The target is a DUF296 domain-containing protein from a Thermoprotei archaeon.

Target sequence: MKAIKIPEGSDPIEYLRKVIKESGYRGGLIVGIGGMKWAKVGIFNGRTYHVELIVAKEDRILEVAPLVGNFLIRPDGDVDIHVHINLGRDHGEVYAGHLVKAEVFPFLEVFLLESENEVSEVFSHRLKK

Starting nanobody, numbered sequentially along the chain: QVQLVESGGGLVRTGGSLRLSCAASGSLGGNWFAKWYRQAPGLQREWIATIDDDGLTAYASSVEGRFTGSRENEETVYLYLNNLEPEDTAVYYCEVYDLKTRERYWGQGTQVTVSS

The predicted pose of the binder on its target:
Amino acid sequence: MKAIKIPEGSDPIEYLRKVIKESGYRGGLIVGIGGMKWAKVGIFNGRTYHVELIVAKEDRILEVAPLVGNFLIRPDGDVDIHVHINLGRDHGEVYAGHLVKAEVFPFLEVFLLESENEVSEVFSHRLKK
Amino acid sequence: QVQLVESGGGLVRTGGSLRLSCAASGSLGGNWFAKWYRQAPGLQREWIATIDDDGLTAYASSVEGRFTGSRENEETVYLYLNNLEPEDTAVYYCEVYDLKTRERYWGQGTQVTVSS
């Protein structure tokens, strides 16, 4: 398993894609905690799936508790990342959804756990685009 | 070099509407947020809305449902102020937040005055 500190200002999805590509891991679990200034999340509103912008108020942060997902390597070698996130804001507001993009602040602490079996075989439905 | 122009303020009666404009050009190339704030006389500056680089929006509870933001293009963002009340009287500021550098740029503000 690999520990990662994602620095402030980074998009965590792009940062993780780079680290995973360099790791040689073929698939696994992603789990983390930390903070964000803003996040774009996919949220189901009962009818359709929409991307929403969640922002921290004033000088505060969105508390990431947790970030959880998985990754696999596609046949063409691209890293496919699928992460859902819980974001705490203010006095108990919670937003949850598919993480699209964000700005990390002050950092994220993330672990990558490599799977023993080929994740792309188990999650083959993600190879159908 | 970031060039910032904000406009659209004025005098309007209660229940009226205005459209504020925030135009930012230069080396940004559309990679910026428009962050709207307002400051009433004797009060602290209050964040009211953010319009991101893709046109997604977030609002403070004080204006949600009445104010609507949209991104016209890479250089221009509008903020529509509807159902204005005297409590909305303030100088409205657009902050350009550069996503690449995380630098912030402010305009001089545009006055909104809501009369009874």

Every structure and every effect on binding described here is a computer prediction, not a measurement.

## Mutant 1: D53Y, T57L and R102V

With D53Y and T57L in CDR2 and R102V in CDR3, computed binding goes down sharply. In the parent sequence, the binder's D53 forms a salt bridge with target K40, and its T57 only grazes target L53. Its R102 pairs with target E8 and rests against target G9. The mutant has no dependable placement on the target. Removing two charge pairs is a plausible cause, but the three effects cannot be separated. The parent sequence is kept.

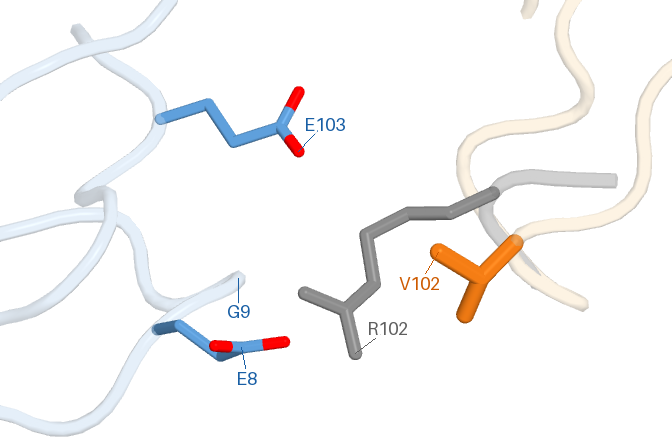
R102V near target E8, G9 and E103, with the mutant overlaid on the parent's pose, the old side chain in gray, the new one in orange and target residues in blue. Throughout, dashed lines are the polar contacts of just the one model drawn; only those that persist from model to model count as bonds in the text.

## Mutant 2: Y97N

The CDR3 substitution Y97N makes predicted affinity fall steeply. The binder's Y97 both hydrogen bonds to and packs against E103, on a strand of the target. Asparagine can also donate a hydrogen bond, but it is much shorter and has no ring, so it probably cannot span the same distance or cover the same surface. Its contacts remain uncertain, and it is not retained.

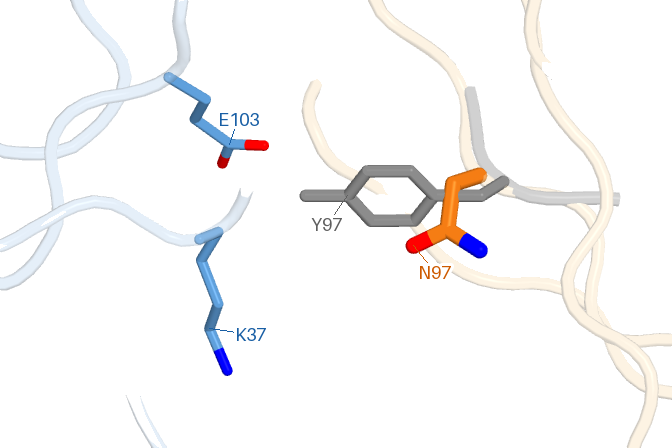
Y97N with target K37 and E103.

## Mutant 3: Y97E

When the same binder position takes Y97E, computed binding drops far below that of the parent sequence. No trustworthy complex emerges. Glutamate gives up the ring and hydroxyl that engage target E103, and it may also repel that residue's carboxylate. Since neutral asparagine fares badly too, the loss of tyrosine's own contacts is the simpler explanation. Y97 stays.

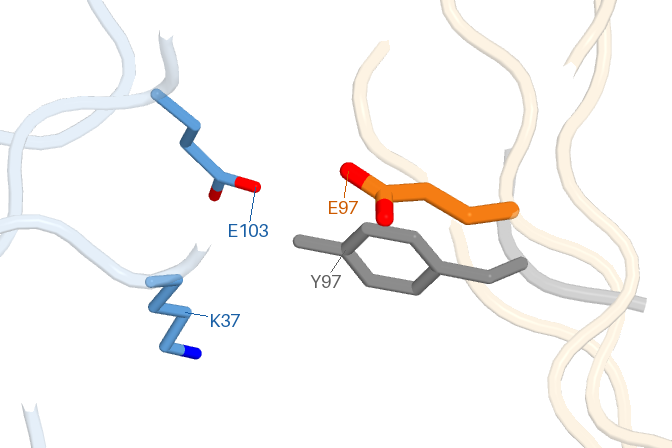
Y97E with target K37 and E103.

## Mutant 4: A58W

A58W, in CDR2, brings a large fall in predicted affinity. The binder's A58 lies against L53 and V55, two hydrophobic strand residues of the target. Tryptophan suits such neighbours chemically, yet the mutant cannot be positioned with confidence. Where a single methyl group already reaches the target, there is probably no room for an indole. Alanine is kept.

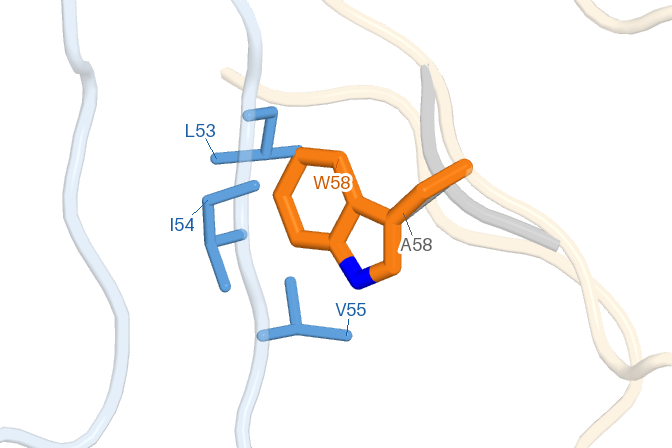
A58W overlaid on the parent's pose, beside target L53, I54 and V55.

## Mutant 5: D54Y

With D54Y in CDR2, computed binding goes down, though less drastically than in the earlier mutants. The binder's D52, D53 and D54 all form salt bridges with target K40. Tyrosine removes one of these charges and adds bulk, and either change could unsettle the loop around the lysine. The resulting pose is too uncertain to tell which matters, and the parent sequence stands.

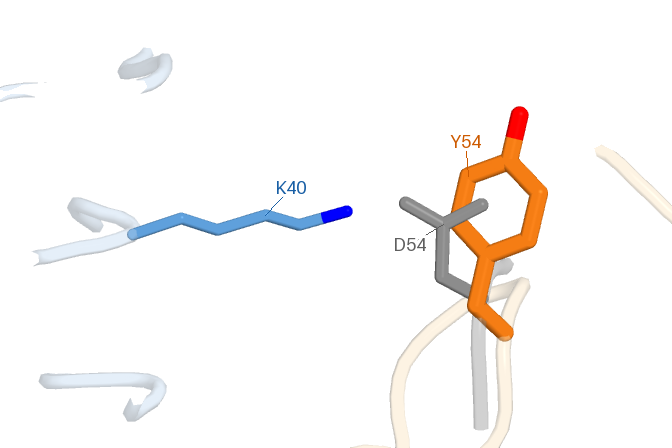
D54Y with target K40.

## Mutant 6: D53E

Lengthening a CDR2 side chain through D53E makes predicted affinity rise. The binder's E53 keeps the salt bridge that aspartate made with target K40, and the contact changes appear elsewhere. The binder's framework residue W47 now packs against target K57 and makes a backbone hydrogen bond to target E58. Binder T50 gains contact with target V55, while binder L56 loses touch with target V51.

The extra methylene may let the charge pair hold while the nanobody settles closer to the target loop bearing K57 and E58. This mutant becomes the parent sequence.

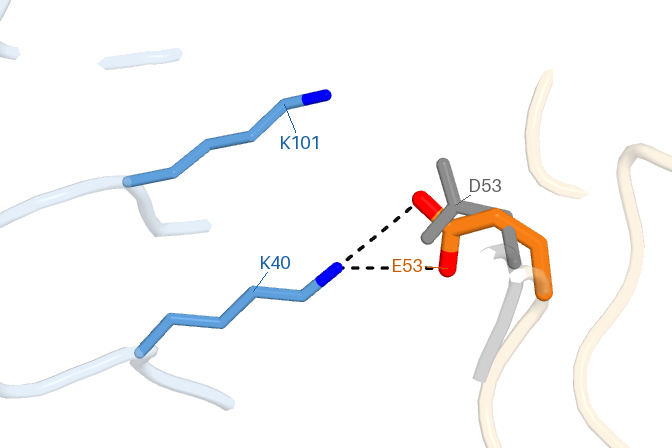
D53E with target K40 and K101.

## Mutant 7: W32Y

After the CDR1 substitution W32Y, computed binding is essentially unchanged. Neither aromatic side chain makes a lasting contact with the target. Elsewhere, binder L56 gains packing against target L53 and binder L99 against target W38, while binder D54 loses its salt bridge to target K40. These shifts may offset one another, and they suggest that this one salt bridge is not indispensable. The substitution is not adopted here.

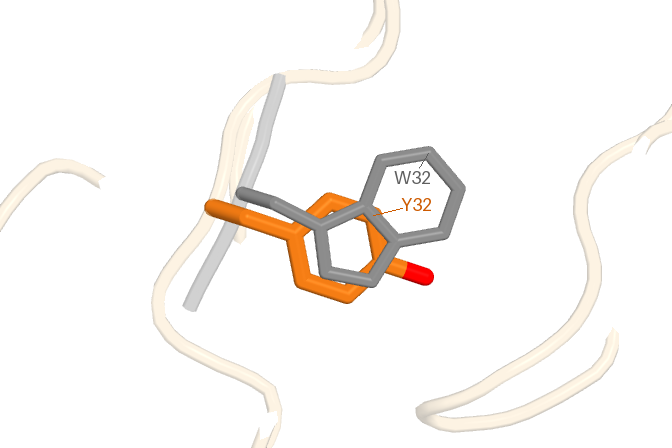
W32Y, with no target residue near enough to be drawn.

## Mutant 8: A58M

Predicted affinity falls a long way with A58M in CDR2. Methionine is slimmer and more flexible than tryptophan, but it too leaves the binder without a reliable pose. Two quite different hydrophobic side chains have now done poorly where alanine meets target L53 and V55, which points to size as the limit. The parent sequence keeps A58.

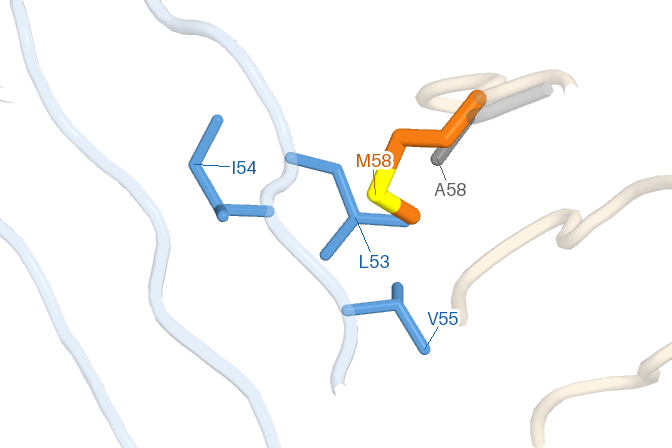
A58M overlaid on the parent's pose, beside target L53, I54 and V55.

## Mutant 9: L56T, Y97F and R102T

Combining L56T in CDR2 with Y97F and R102T in CDR3 sends computed binding sharply down. In the parent sequence, binder L56 packs against target K40, binder Y97 hydrogen bonds to target E103, and binder R102 lies on target G9 while pairing with both E8 and E103.

Threonine offers less hydrophobic surface than leucine, phenylalanine lacks the hydroxyl, and the second threonine carries no charge. Any of these losses could account for the poorly defined complex. None of the three substitutions is carried forward.

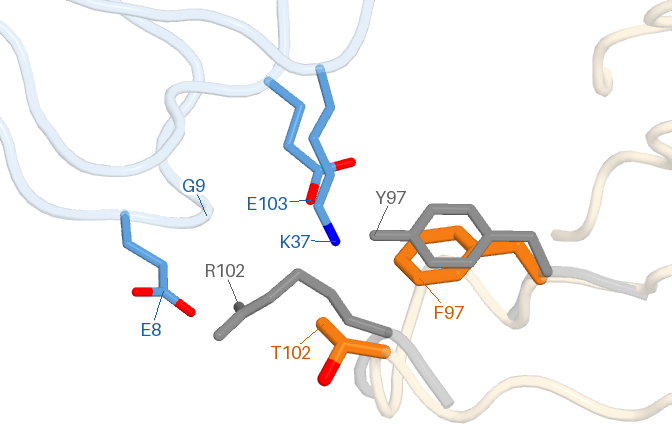
R102T and Y97F overlaid on the parent's pose, with target E8, G9, K37 and E103.

## Mutant 10: R102D

On reversing a CDR3 charge with R102D, predicted affinity falls heavily. The binder's arginine forms salt bridges with target E8 and E103, whereas aspartate would bring a short, negative side chain toward those same acids. No credible pose is found. This isolated substitution suggests that the site favours a long cation, consistent with the earlier mutants carrying valine or threonine here. The parent sequence is unchanged.

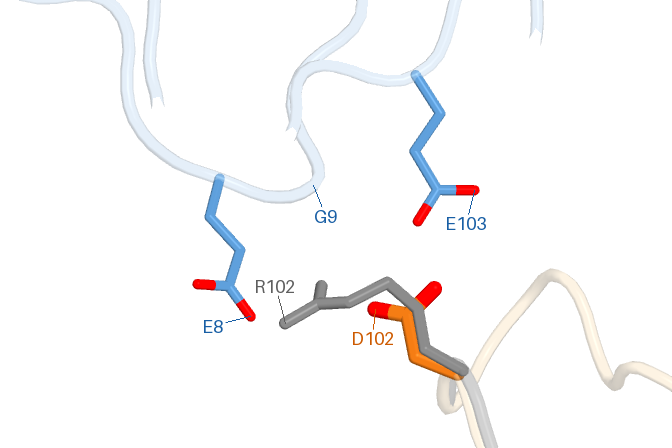
R102D overlaid on the parent's pose, with target E8, G9 and E103.

## Mutant 11: L99F

L99F, also in CDR3, makes computed binding go down by a wide margin. The binder's L99 only brushes target W38. A phenyl ring could in principle stack on that tryptophan, but the mutant's placement is uncertain. So light a contact does not explain so large a loss, although the rigid ring may fit the loop poorly. Leucine remains.

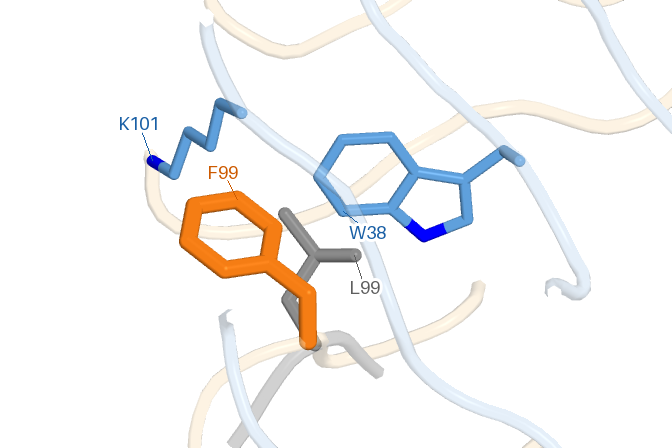
L99F with target W38 and K101.

## Mutant 12: W32Y, D52S and R102K

With W32Y in CDR1, D52S in CDR2 and R102K in CDR3, computed binding goes up. The binder's Y32, like the tryptophan before it, has no persistent target contact. Its S52 gives up the salt bridge to target K40 and only skims K40 and L53. Its K102 loses the pairing with target E8 but keeps the salt bridge to target E103 and the packing on target G9. Meanwhile, binder F33 and T50 gain contact with target L53, and binder L56 returns to target V51.

Trimming a crowded acidic cluster may allow closer hydrophobic packing, while lysine preserves the positive charge in CDR3. W32Y was neutral alone, and the other two are not tested singly, so the gain belongs to the combination. All three enter the parent sequence.

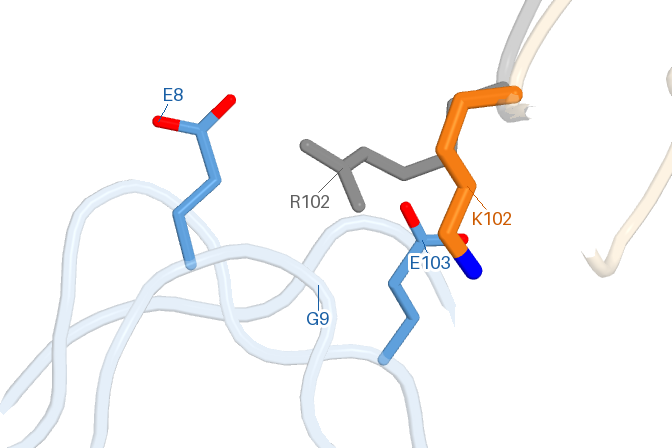
R102K with target E8, G9 and E103.

## Mutant 13: T57R

The CDR2 substitution T57R makes predicted affinity rise. Both threonine and arginine make only glancing contact with target L53, and no new interaction appears, so the contacts do not explain the improvement. R57 joins the parent sequence.

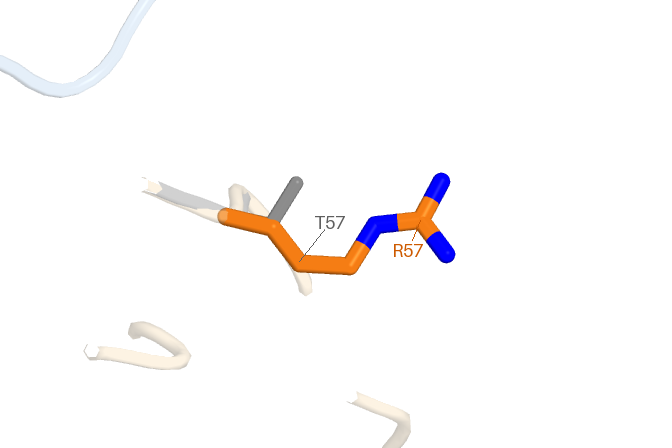
T57R, with no target residue close enough to be shown.

## Mutant 14: F33W, R57W and R104L

When F33W in CDR1, R57W in CDR2 and R104L in CDR3 are made together, computed binding goes down steeply. In the parent sequence, binder F33 packs against target W38 and L53, binder R57 is marginal to the interface, and binder R104 sits near the like charge of target K37.

Leucine should relieve that repulsion, but any benefit is hidden in a mutant with no well-defined pose. Crowding by tryptophan at binder position 33 is one possible cause, though no substitution can be singled out. All three are discarded.

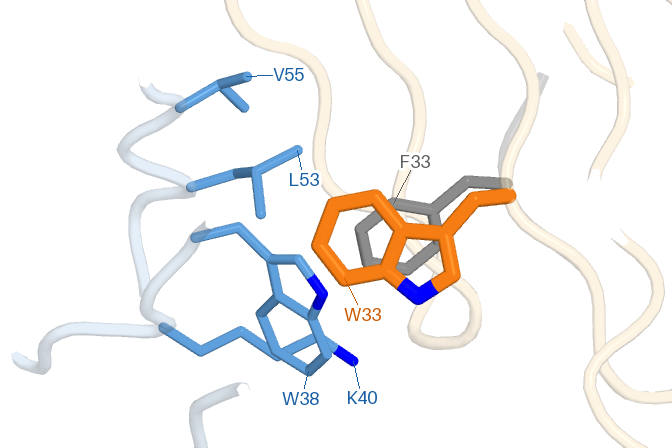
F33W overlaid on the parent's pose, with target W38, K40, L53 and V55.

## Mutant 15: F33N

With F33N alone in CDR1, predicted affinity falls far below that of the parent sequence. The binder's phenyl ring lies against target W38 and L53, and a small polar amide is a poor substitute on such a nonpolar surface. The mutant's contacts cannot be assigned with confidence, but lost hydrophobic packing is the likely reason. F33 is kept.

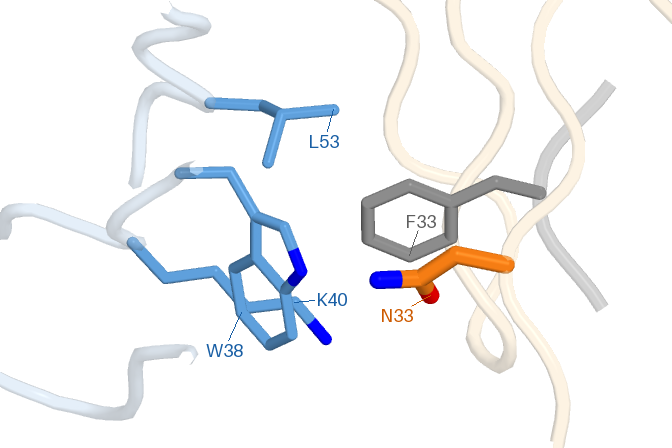
F33N with target W38, K40 and L53.

## The resulting design

The best design is mutant 13, which carries W32Y, D52S, D53E, T57R and R102K. Its computed binding is far stronger than that of the starting nanobody, and its interface is predicted with moderate confidence.

Final sequence: QVQLVESGGGLVRTGGSLRLSCAASGSLGGNYFAKWYRQAPGLQREWIATISEDGLRAYASSVEGRFTGSRENEETVYLYLNNLEPEDTAVYYCEVYDLKTKERYWGQGTQVTVSS

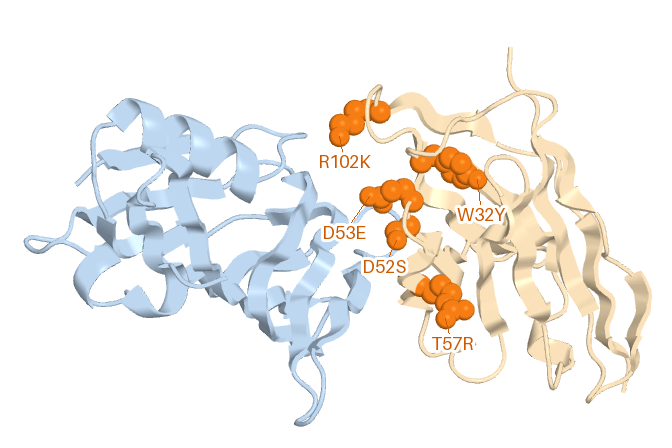
The whole final complex, with the target in pale blue, the binder in pale orange and the side chains that differ from the start as orange spheres.

## What this target wants from a binder

The predictions favour close packing over the target's strand residues W38, V51, L53 and V55, supplied by binder F33, W47, T50, L56, A58 and L99. Fit appears to matter as much as hydrophobicity: the preferred side chains are phenylalanine at binder position 33, a small alanine at 58 and leucine at 99. Binder W47 extends the interface to target K57 and E58.

Around this patch, the predictions favour complementary charges. Target K40 is met by binder E53 and D54, with glutamate preferred to aspartate at 53 and no third acid required at 52. Target E103 is met by the ring and hydroxyl of binder Y97 and by a long cation at binder position 102, which also rests on target G9. Arginine is favoured over threonine at binder position 57 for reasons that remain unclear, and the value of removing binder R104 from beside target K37 is unresolved.

In the binder, the predictions argue against bulk at 58, phenylalanine at 99, tyrosine at 54, small polar or acidic replacements for the aromatic contacts tested at 33 and 97, and a negative charge at 102.